Scientist: The starting design is an antibody Fv against diphthamide biosynthesis protein 3. How does it sit?

Target: MAVSYYDEIELEDMEFDEGKQAFTYPCPCGDKFEITLEQLKNEEDIARCPSCTLLIRVIYDPLDFV

Starting design: VH: QVQLVQSGAEVKKPGSSVKVSCKASGGTSSLGRISWVRQAPGQGLEWMGWIIAVLDKTNYAQKFQGRVIITADESSNTAYMELNSLKSEDTAVYYCAKGPGIRLSGGIYLLFRYLDIWGQGTMVTVSS VL: DIVLTQTPLSLPVSLGDQASISCRSSQSLQYSNGKARLHWYLQKPGQSPKLLIYKASNRASGVPDRFSGSGSGTDFTLKISRVEAEDLGVYFCSQSKIGSPWTFGAGTKLELK

A model of the two together, with the target as the first chain:
Amino acid sequence: MAVSYYDEIELEDMEFDEGKQAFTYPCPCGDKFEITLEQLKNEEDIARCPSCTLLIRVIYDPLDFV
Amino acid sequence: QVQLVQSGAEVKKPGSSVKVSCKASGGTSSLGRISWVRQAPGQGLEWMGWIIAVLDKTNYAQKFQGRVIITADESSNTAYMELNSLKSEDTAVYYCAKGPGIRLSGGIYLLFRYLDIWGQGTMVTVSS
Amino acid sequence: DIVLTQTPLSLPVSLGDQASISCRSSQSLQYSNGKARLHWYLQKPGQSPKLLIYKASNRASGVPDRFSGSGSGTDFTLKISRVEAEDLGVYFCSQSKIGSPWTFGAGTKLELK
């Protein structure tokens, strides 16, 4: 069964956090969705909020990373 | 500031080929993603394809698939567009253009998908 | 391929006029909360194109604030609040949506009456 996403967000619209080595996007709960650079390099496309159960699908082309 | 400098104008006969060069200079020296866009006289802009130089990966517009070859030489910081089997309707100004990128960590860049730097254009005239 | 339709194709103006140029896409250029991958370029006579607006509404470096972009999904507008002589030329919209070949609109020529 498919995962239920709160939203789909293009990676270019997320903010890079150098400390976490992760892209972030605001979550309705007040925290941020996160997906790490390592997860993106492994072709993962789900960003998770550490404070709630919401998920977003991250839209990107692996070829944009060089 | 990064600049793209293209090779000079060319006059070609139908059936021949042309190879236009595009050298990046100034600023940081990465080519990133180089796009080729042409403009026939009095006409609009037409995207031909791009190359991501460090990966040697290309993407071509369907119209040009099989006739265009886009390459890059990282050591000279130069991209090339070769168009084969030239016809009179290939008479156009050929531009190279690139977008910005941001440096992440570990030597990784994220390339953006708009064209903020354009070469001066190369006129290619195809006539018998 | 994603088709971009610009209207009008020719826009005669007097200096100081407001100008509005439309670009309509055959497919959505964005995901719901993201920014559209729709860009605007100006080509002045005898020059290479120059980026004006990226991702629908962001002005490129050095672009005066009399230029503004707006729109989402499939419908986009470029506005010039007070046309100056240096603004004359051809305006192109372009899209770079992930998964599609990049395309340009046919252009809108901004010219004096």
């Amino acid at each position: 069964m498919a995962v239920s996403y709160y939203d789909e967000i293009e990676l270019e619209d997320m903010e890079f956090d150098e400390g976490k080595q992760a892209f972030t996007y605001p979550c309705p709960c007040g925290d941020k969705f996160e997906i790490t650079l390592e997860q993106l390099k492994n072709e993962e496309d789900i960003a998770r909020c550490p404070s709630c159960t919401l998920l977003i699908r991250v839209i990107y082309d692996p070829l944009d990373f060089v | 500031q990064v600049q793209l400098v293209q090779s000079g104008a060319e006059v070609k006969k139908p059936g021949s080929s042309v190879k236009v060069s595009c050298k990046a200079s100034g600023g940081t020296s990465s080519l990133g993603r180089i796009s080729w866009v042409r403009q026939a006289p009095g006409q609009g802009l037409e995207w031909m394809g791009w190359i991501i130089a460090v990966l040697d990966k290309t993407n071509y517009a369907q119209k040009f698939q099989g006739r265009v070859i886009i390459t890059a030489d990282e050591s000279s910081n130069t991209a090339y567009m070769e168009l084969n089997s030239l016809k009179s309707e290939d008479t156009a100004v050929y531009y190279c253009a690139k977008g910005p990128g941001i440096r992440l960590s570990g030597g990784i860049y994220l390339l953006f998908r708009y064209l903020d730097i354009w070469g001066q254009g190369t006129m290619v005239t195809v006539s018998s | 391929d994603i088709v971009l339709t610009q209207t009008p194709l020719s826009l005669p103006v007097s200096l100081g006029d407001q100008a509005s140029i439309s670009c309509r896409s055959s497919q959505s250029l964005q995901y719901s909360n993201g920014k559209a991958r729709l860009h605007w370029y100006l080509q002045k006579p005898g020059q290479s194109p120059k980026l004006l607006i990226y991702k629908a509404s962001n002005r490129a470096s050095g672009v005066p604030d009399r230029f503004s972009g707006s729109g989402s999904g499939t419908d986009f507008t470029l506005k010039i609040s007070r046309v100056e002589a240096e603004d004359l030329g051809v305006y192109f919209c372009s899209q770079s949506k992930i998964g599609s070949p990049w395309t340009f609109g046919a252009g809108t020529k901004l010219e004096l009456k």

Colleague: All structures and binding outcomes here are computed rather than measured. Numbering runs sequentially along each chain, not by an antibody scheme, and binder residues are marked heavy or light.

CDR-H3 lays heavy L104 and L110 against a hydrophobic patch around target F23 and F65, while its backbone pairs with that of target D64 and V66. Heavy R33 and R113 form salt bridges to target D64. Light R37 and K55 face an acidic cluster, target E10, E12 and D13.

Scientist: What does heavy L55T + I102R do?

Colleague: Heavy L55 rests against target V66, and heavy I102 has no steady partner. Predicted affinity is higher, so this mutant becomes the running best. Heavy T55 gives up the contact, but heavy R102 hydrogen-bonds to the target M14 backbone. That bond may explain the gain, though the edits come together.

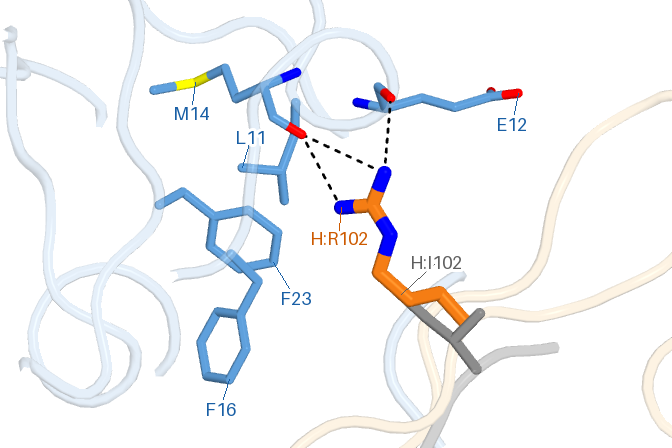
Heavy I102R near target E12, M14 and F16, with the old side chain gray, the new one orange and target residues blue. These views use one predicted model apiece and draw its polar contacts as dashes; a bond that most other predictions lack is treated as absent in the text.

Scientist: And heavy F112L, where the ring lies against target E12?

Colleague: Computed binding goes up sharply, and the edit is kept. Leucine still meets target E12, so the contacts don't explain the gain. Perhaps a smaller side chain fits more easily there.

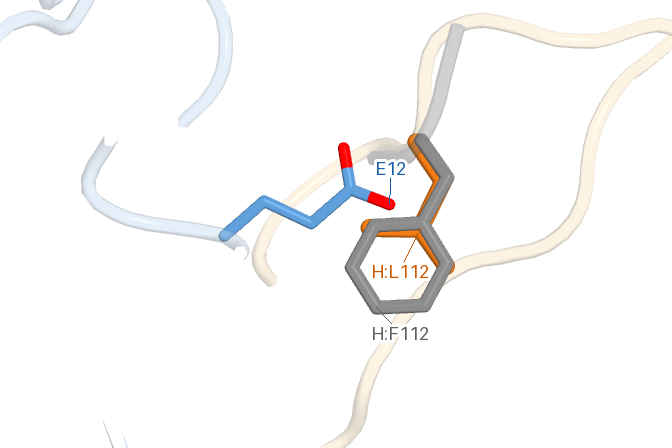
Heavy F112L beside target E12.

Scientist: How does light K35N fare?

Colleague: That CDR-L1 lysine touches target D13 and makes a backbone hydrogen bond with it. Predicted affinity is about the same, so lysine stays. Asparagine keeps both contacts and adds a hydrogen bond to target D13, which may merely replace one to water.

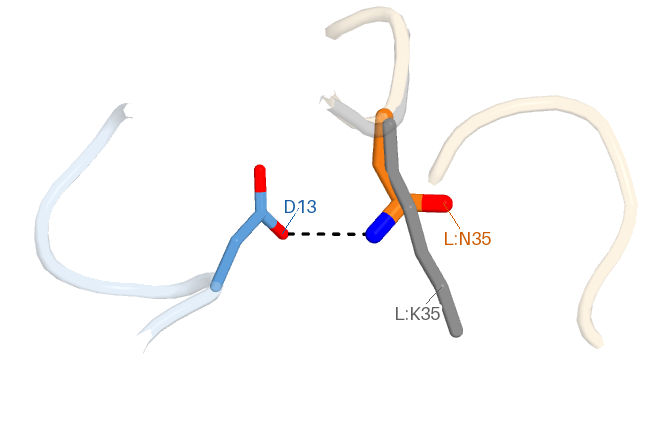
Light K35N beside target D13.

Scientist: What about heavy Y109F?

Colleague: The tyrosine pairs backbone to backbone with target V66. Computed binding is essentially unchanged, and the running best stands. Phenylalanine makes the same bond, suggesting that the hydroxyl matters little.

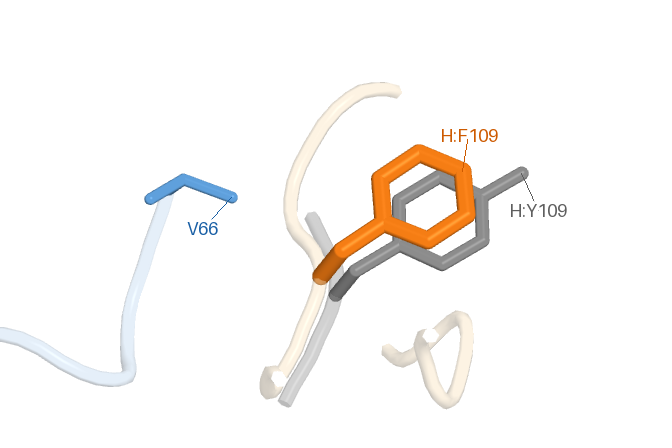
Heavy Y109F beside target V66.

Scientist: What happens with light Y31M + N33Y?

Colleague: Light Y31 lies across target E8, E10 and I59, while light N33 grazes target D7. This mutant is expected to be a weaker binder and is dropped. Methionine contacts target E10 and E12, the new tyrosine brushes target Y25, and light S32 switches its hydrogen bond from target D7 to D13. CDR-L1 seems to settle less favorably.

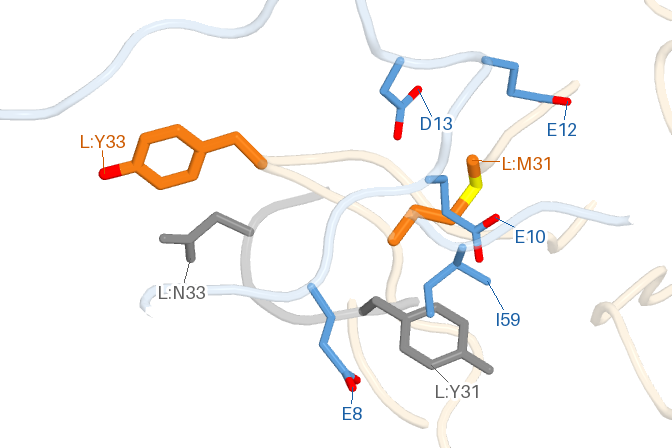
Light Y31M + N33Y with target E8, E10, E12, D13 and I59.

Scientist: Heavy R113 forms salt bridges with target D61 and D64. What does R113W do?

Colleague: It is predicted to destabilize the complex, so arginine stays. Tryptophan leans on target E12 instead, probably a poor exchange for charge pairing on such an acidic surface.

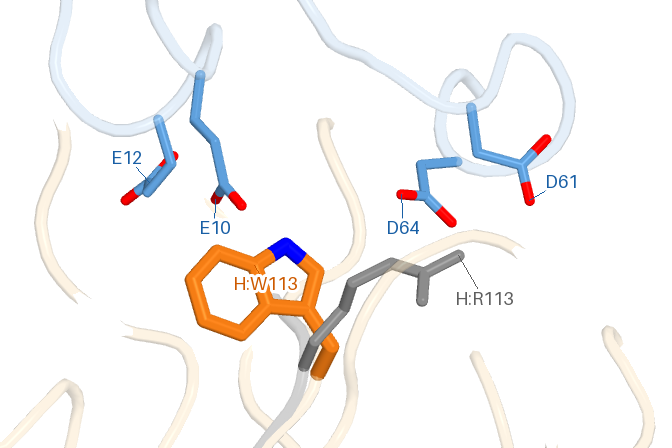
Heavy R113W with target E10, E12, D61 and D64.

Scientist: How about heavy S29F + Y114H with light R37Q?

Colleague: Heavy S29 has no lasting contact, heavy Y114 grazes target E12, and light R37 forms salt bridges with target E10, E12 and D13. Computed binding goes up, and all three edits carry forward. Light Q37 hydrogen-bonds to target E10 and E12, light K55 gains a salt bridge to target E10, and neither new heavy residue engages steadily. A neutral amide may serve this cluster well enough, but no edit can be credited alone.

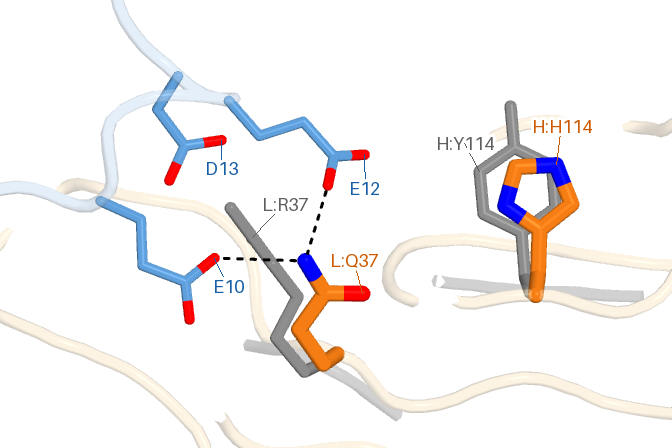
Light R37Q and heavy Y114H with target E10, E12 and D13.

Scientist: What comes of heavy L104H + L111A?

Colleague: Heavy L104 nestles among target F16, F23 and F65. Heavy L111 touches target D64 and V66, bonding to the former's backbone. Predicted affinity is lower, so both leucines remain. Histidine loses target F65, and alanine keeps the backbone bond but loses target V66. Thinner hydrophobic coverage is the likely cost.

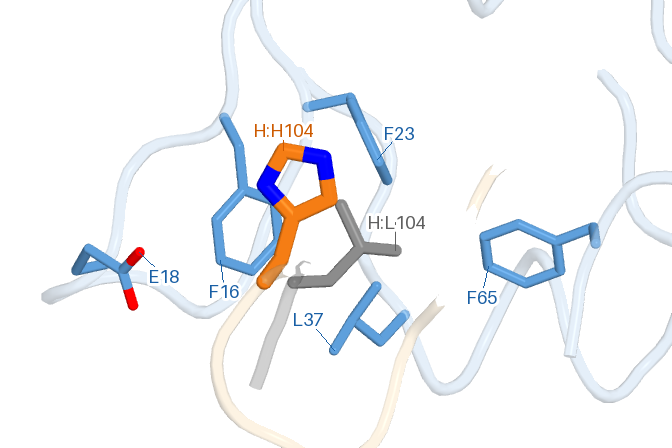
Heavy L104H with target F16, F23, L37 and F65.

Scientist: Heavy Y109 and L111 pair with the backbone of target V66 and D64. What about Y109F + L111K?

Colleague: Computed binding goes down steeply, and the mutant is discarded. Lysine gains a salt bridge to target D64, but both positions lose target V66. Since heavy Y109F alone is neutral in an earlier design, suspicion falls on the lysine, which may unsettle the backbone pairing.

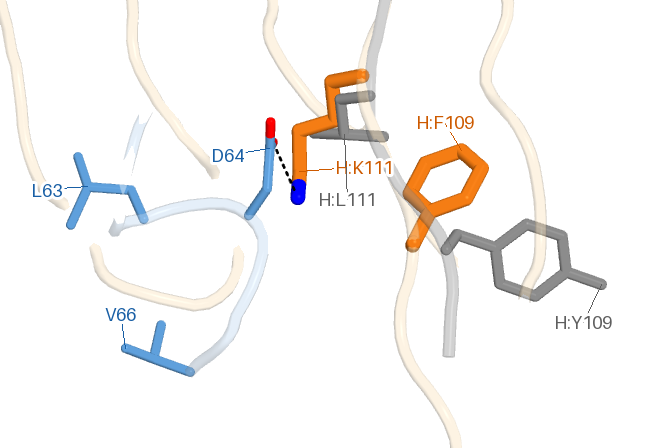
Heavy Y109F + L111K with target L63, D64 and V66.

Scientist: And heavy R102I with light Y31K?

Colleague: Heavy R102 lightly touches target L11, E12, M14, E15, F16 and F23, and light Y31 covers target E8, E10 and I59. The pair is predicted to destabilize the complex and is not kept. Isoleucine finds no steady partner, while lysine retains only target E8, now with a salt bridge. Either loss could be responsible.

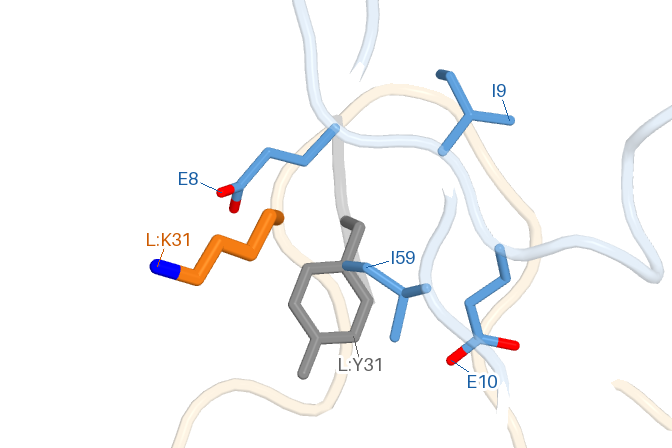
Light Y31K with target E8, I9, E10 and I59.

Scientist: What does heavy R102N do by itself?

Colleague: It replaces the arginine skimming the region around target M14. Predicted affinity is lower, so arginine is retained. Asparagine makes no lasting contact, which suggests that arginine's reach or charge matters even where its contacts look faint.

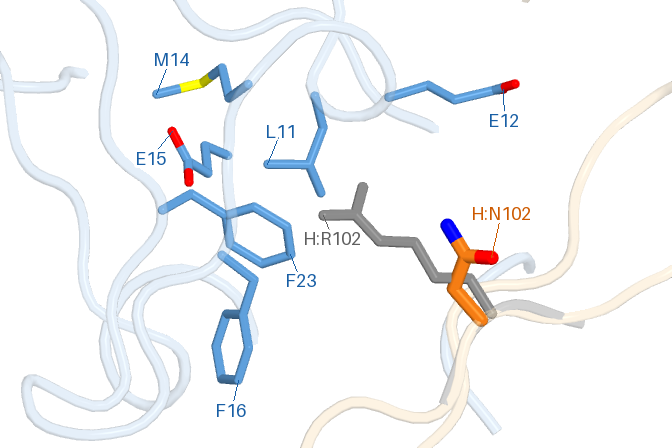
Heavy R102N with target L11, E12, M14, E15, F16 and F23.

Scientist: How does heavy W50L + L110K turn out?

Colleague: Heavy W50 brushes target L63, and heavy L110 sits against target L11, D64 and F65. This is expected to be a much weaker binder, and the running best holds. Heavy L50 loses its contact, while lysine bridges to target E12 and D64 but leaves target L11. Putting a charge in a hydrophobic site may cost more than those salt bridges repay.

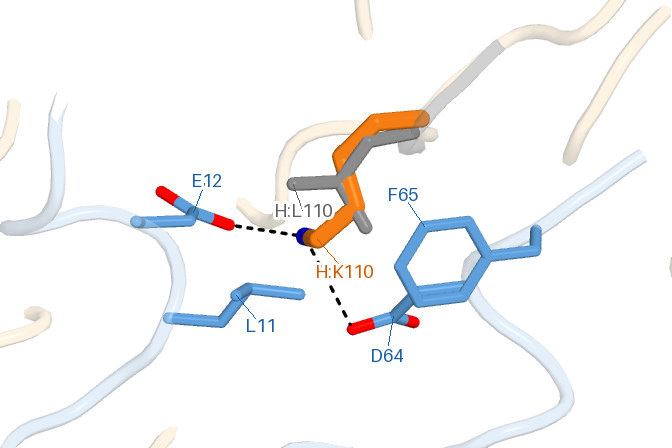
Heavy L110K with target L11, E12, D64 and F65.

Scientist: What about heavy F29S + R102I + L112F, which restores three starting residues?

Colleague: Heavy F29 has no steady partner, heavy R102 skims target M14 and its neighbors, and heavy L112 meets target E12. Predicted affinity is far lower, so none is restored. Isoleucine loses the light contacts, serine makes none, and phenylalanine still meets target E12. The drop fits the preferences already seen at heavy 102 and 112.

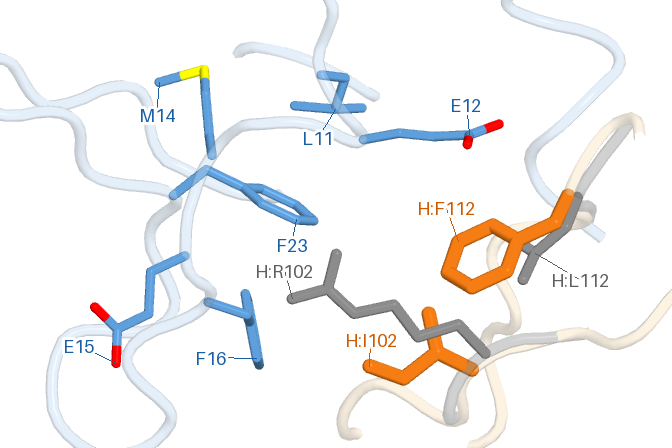
Heavy R102I + L112F near target E12, M14 and F16.

Scientist: And heavy L112E with light Q37L?

Colleague: Heavy L112 rests on target E12, and light Q37 hydrogen-bonds to target E10 and E12. Computed binding goes down greatly, and neither edit is kept. The binder cannot be placed reliably, so its new contacts are unknown. Plausibly, glutamate repels the acidic cluster while leucine removes hydrogen bonds to it.

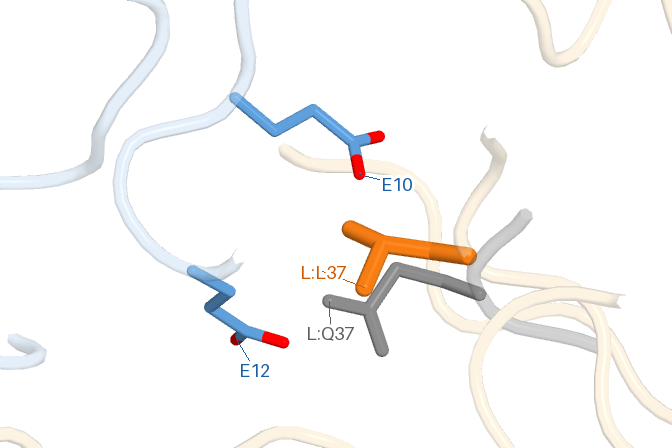
Light Q37L with target E10 and E12.

Scientist: What follows from heavy R102E + S105T?

Colleague: Heavy R102 grazes a stretch including target E12 and E15. Heavy S105 touches target F16 and hydrogen-bonds to target Q21. The mutant is predicted to destabilize the complex and is set aside. Glutamate has no steady contact, perhaps being repelled, and threonine touches target F16 and Q21 without the hydrogen bond.

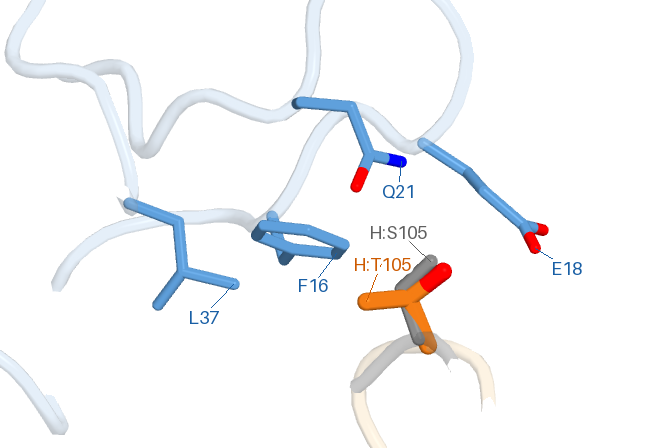
Heavy S105T with target F16, E18, Q21 and L37.

Scientist: How about heavy T55L + R102S with light S100T?

Colleague: Of these, only heavy R102 reaches the target, lightly, around M14. Computed binding goes down, leaving the running best unchanged. Heavy L55 contacts target L63 and V66, while the other new residues find no partner. The added packing apparently cannot make up for the arginine.

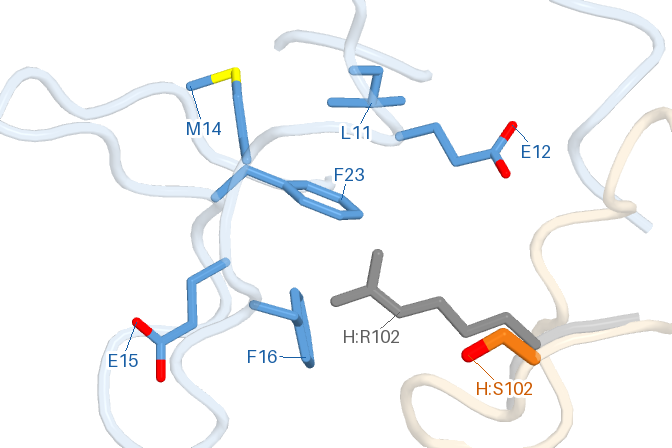
Heavy R102S near target E12, M14, E15 and F16.

Scientist: What does heavy V54P with light Q30F do?

Colleague: Heavy V54, in CDR-H2, touches target V66, and light Q30 has no steady contact. This mutant is expected to be a stronger binder and becomes the running best. Proline keeps target V66 and phenylalanine stays unengaged, so the contacts offer no clear explanation. Proline might stiffen the loop, but its effect isn't isolated.

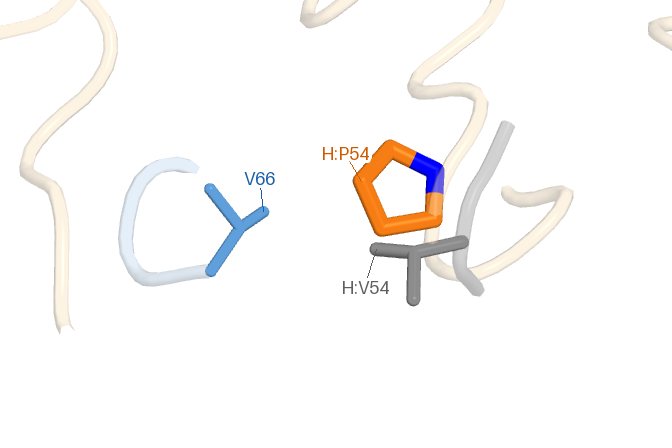
Heavy V54P beside target V66.

Scientist: And heavy L110I with light S32N + I98G?

Colleague: Heavy L110 meets target L11, D64 and F65, light S32 hydrogen-bonds to target D7, and light I98 covers target I59, Y60 and D61. Predicted affinity is much lower, so the edits are dropped. The binder shifts: heavy I110 meets target F23 and F65, light N32 bonds to the target Y60 backbone, and light G98 only grazes target L63. Heavy R33 also loses its salt bridge to target D64. Removing the light I98 side chain may take away a support, though any of the edits could contribute.

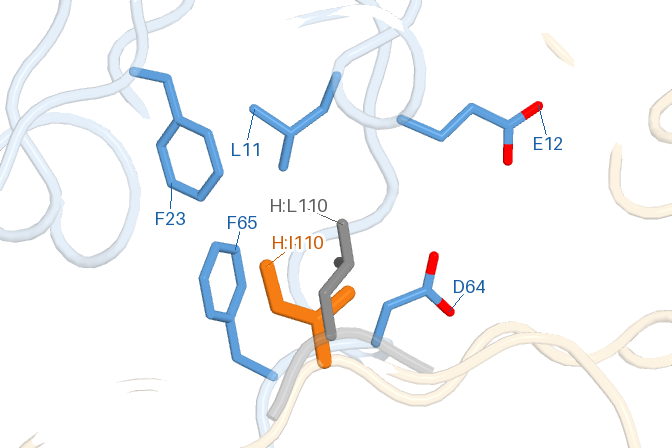
Heavy L110I with target L11, F23, D64 and F65.

Scientist: Which design is best overall?

Colleague: The one carrying heavy S29F + V54P + L55T + I102R + F112L + Y114H and light Q30F + R37Q. Its predicted affinity is far higher than the starting design's, and its interface is modelled with confidence.

Final design: VH: QVQLVQSGAEVKKPGSSVKVSCKASGGTFSLGRISWVRQAPGQGLEWMGWIIAPTDKTNYAQKFQGRVIITADESSNTAYMELNSLKSEDTAVYYCAKGPGRRLSGGIYLLLRHLDIWGQGTMVTVSS VL: DIVLTQTPLSLPVSLGDQASISCRSSQSLFYSNGKAQLHWYLQKPGQSPKLLIYKASNRASGVPDRFSGSGSGTDFTLKISRVEAEDLGVYFCSQSKIGSPWTFGAGTKLELK

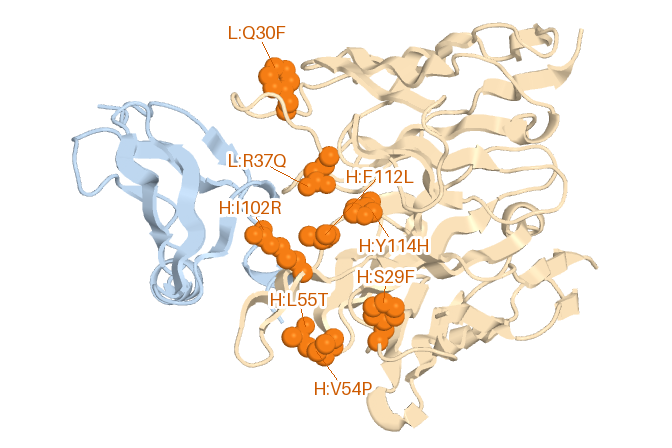
The final complex, with the target pale blue, the binder pale orange and side chains that differ from the start as orange spheres.

Scientist: So what does this target want from a binder?

Colleague: The predictions favor a CDR-H3 with leucines at heavy 104, 110 and 111, covering target L11, F16, F23, F65 and V66, and a backbone paired with target D64 and V66. Single edits support leucine over phenylalanine at heavy 112, arginine at heavy 102 reaching the backbone of target E12 and M14, and arginine at heavy 113 beside target D64.

Less directly, combined edits favor tyrosine at light 31 and isoleucine at light 98 over target I59, serine at heavy 105 for target Q21, and glutamine at light 37 facing target E10 and E12.

The predictions disfavor mutants that put polar or charged residues in place of those leucines, add acids near the acidic cluster, or strip away packing side chains. Extra salt bridges are no guarantee: every mutant that adds one through a new lysine also loses packing and has lower predicted affinity.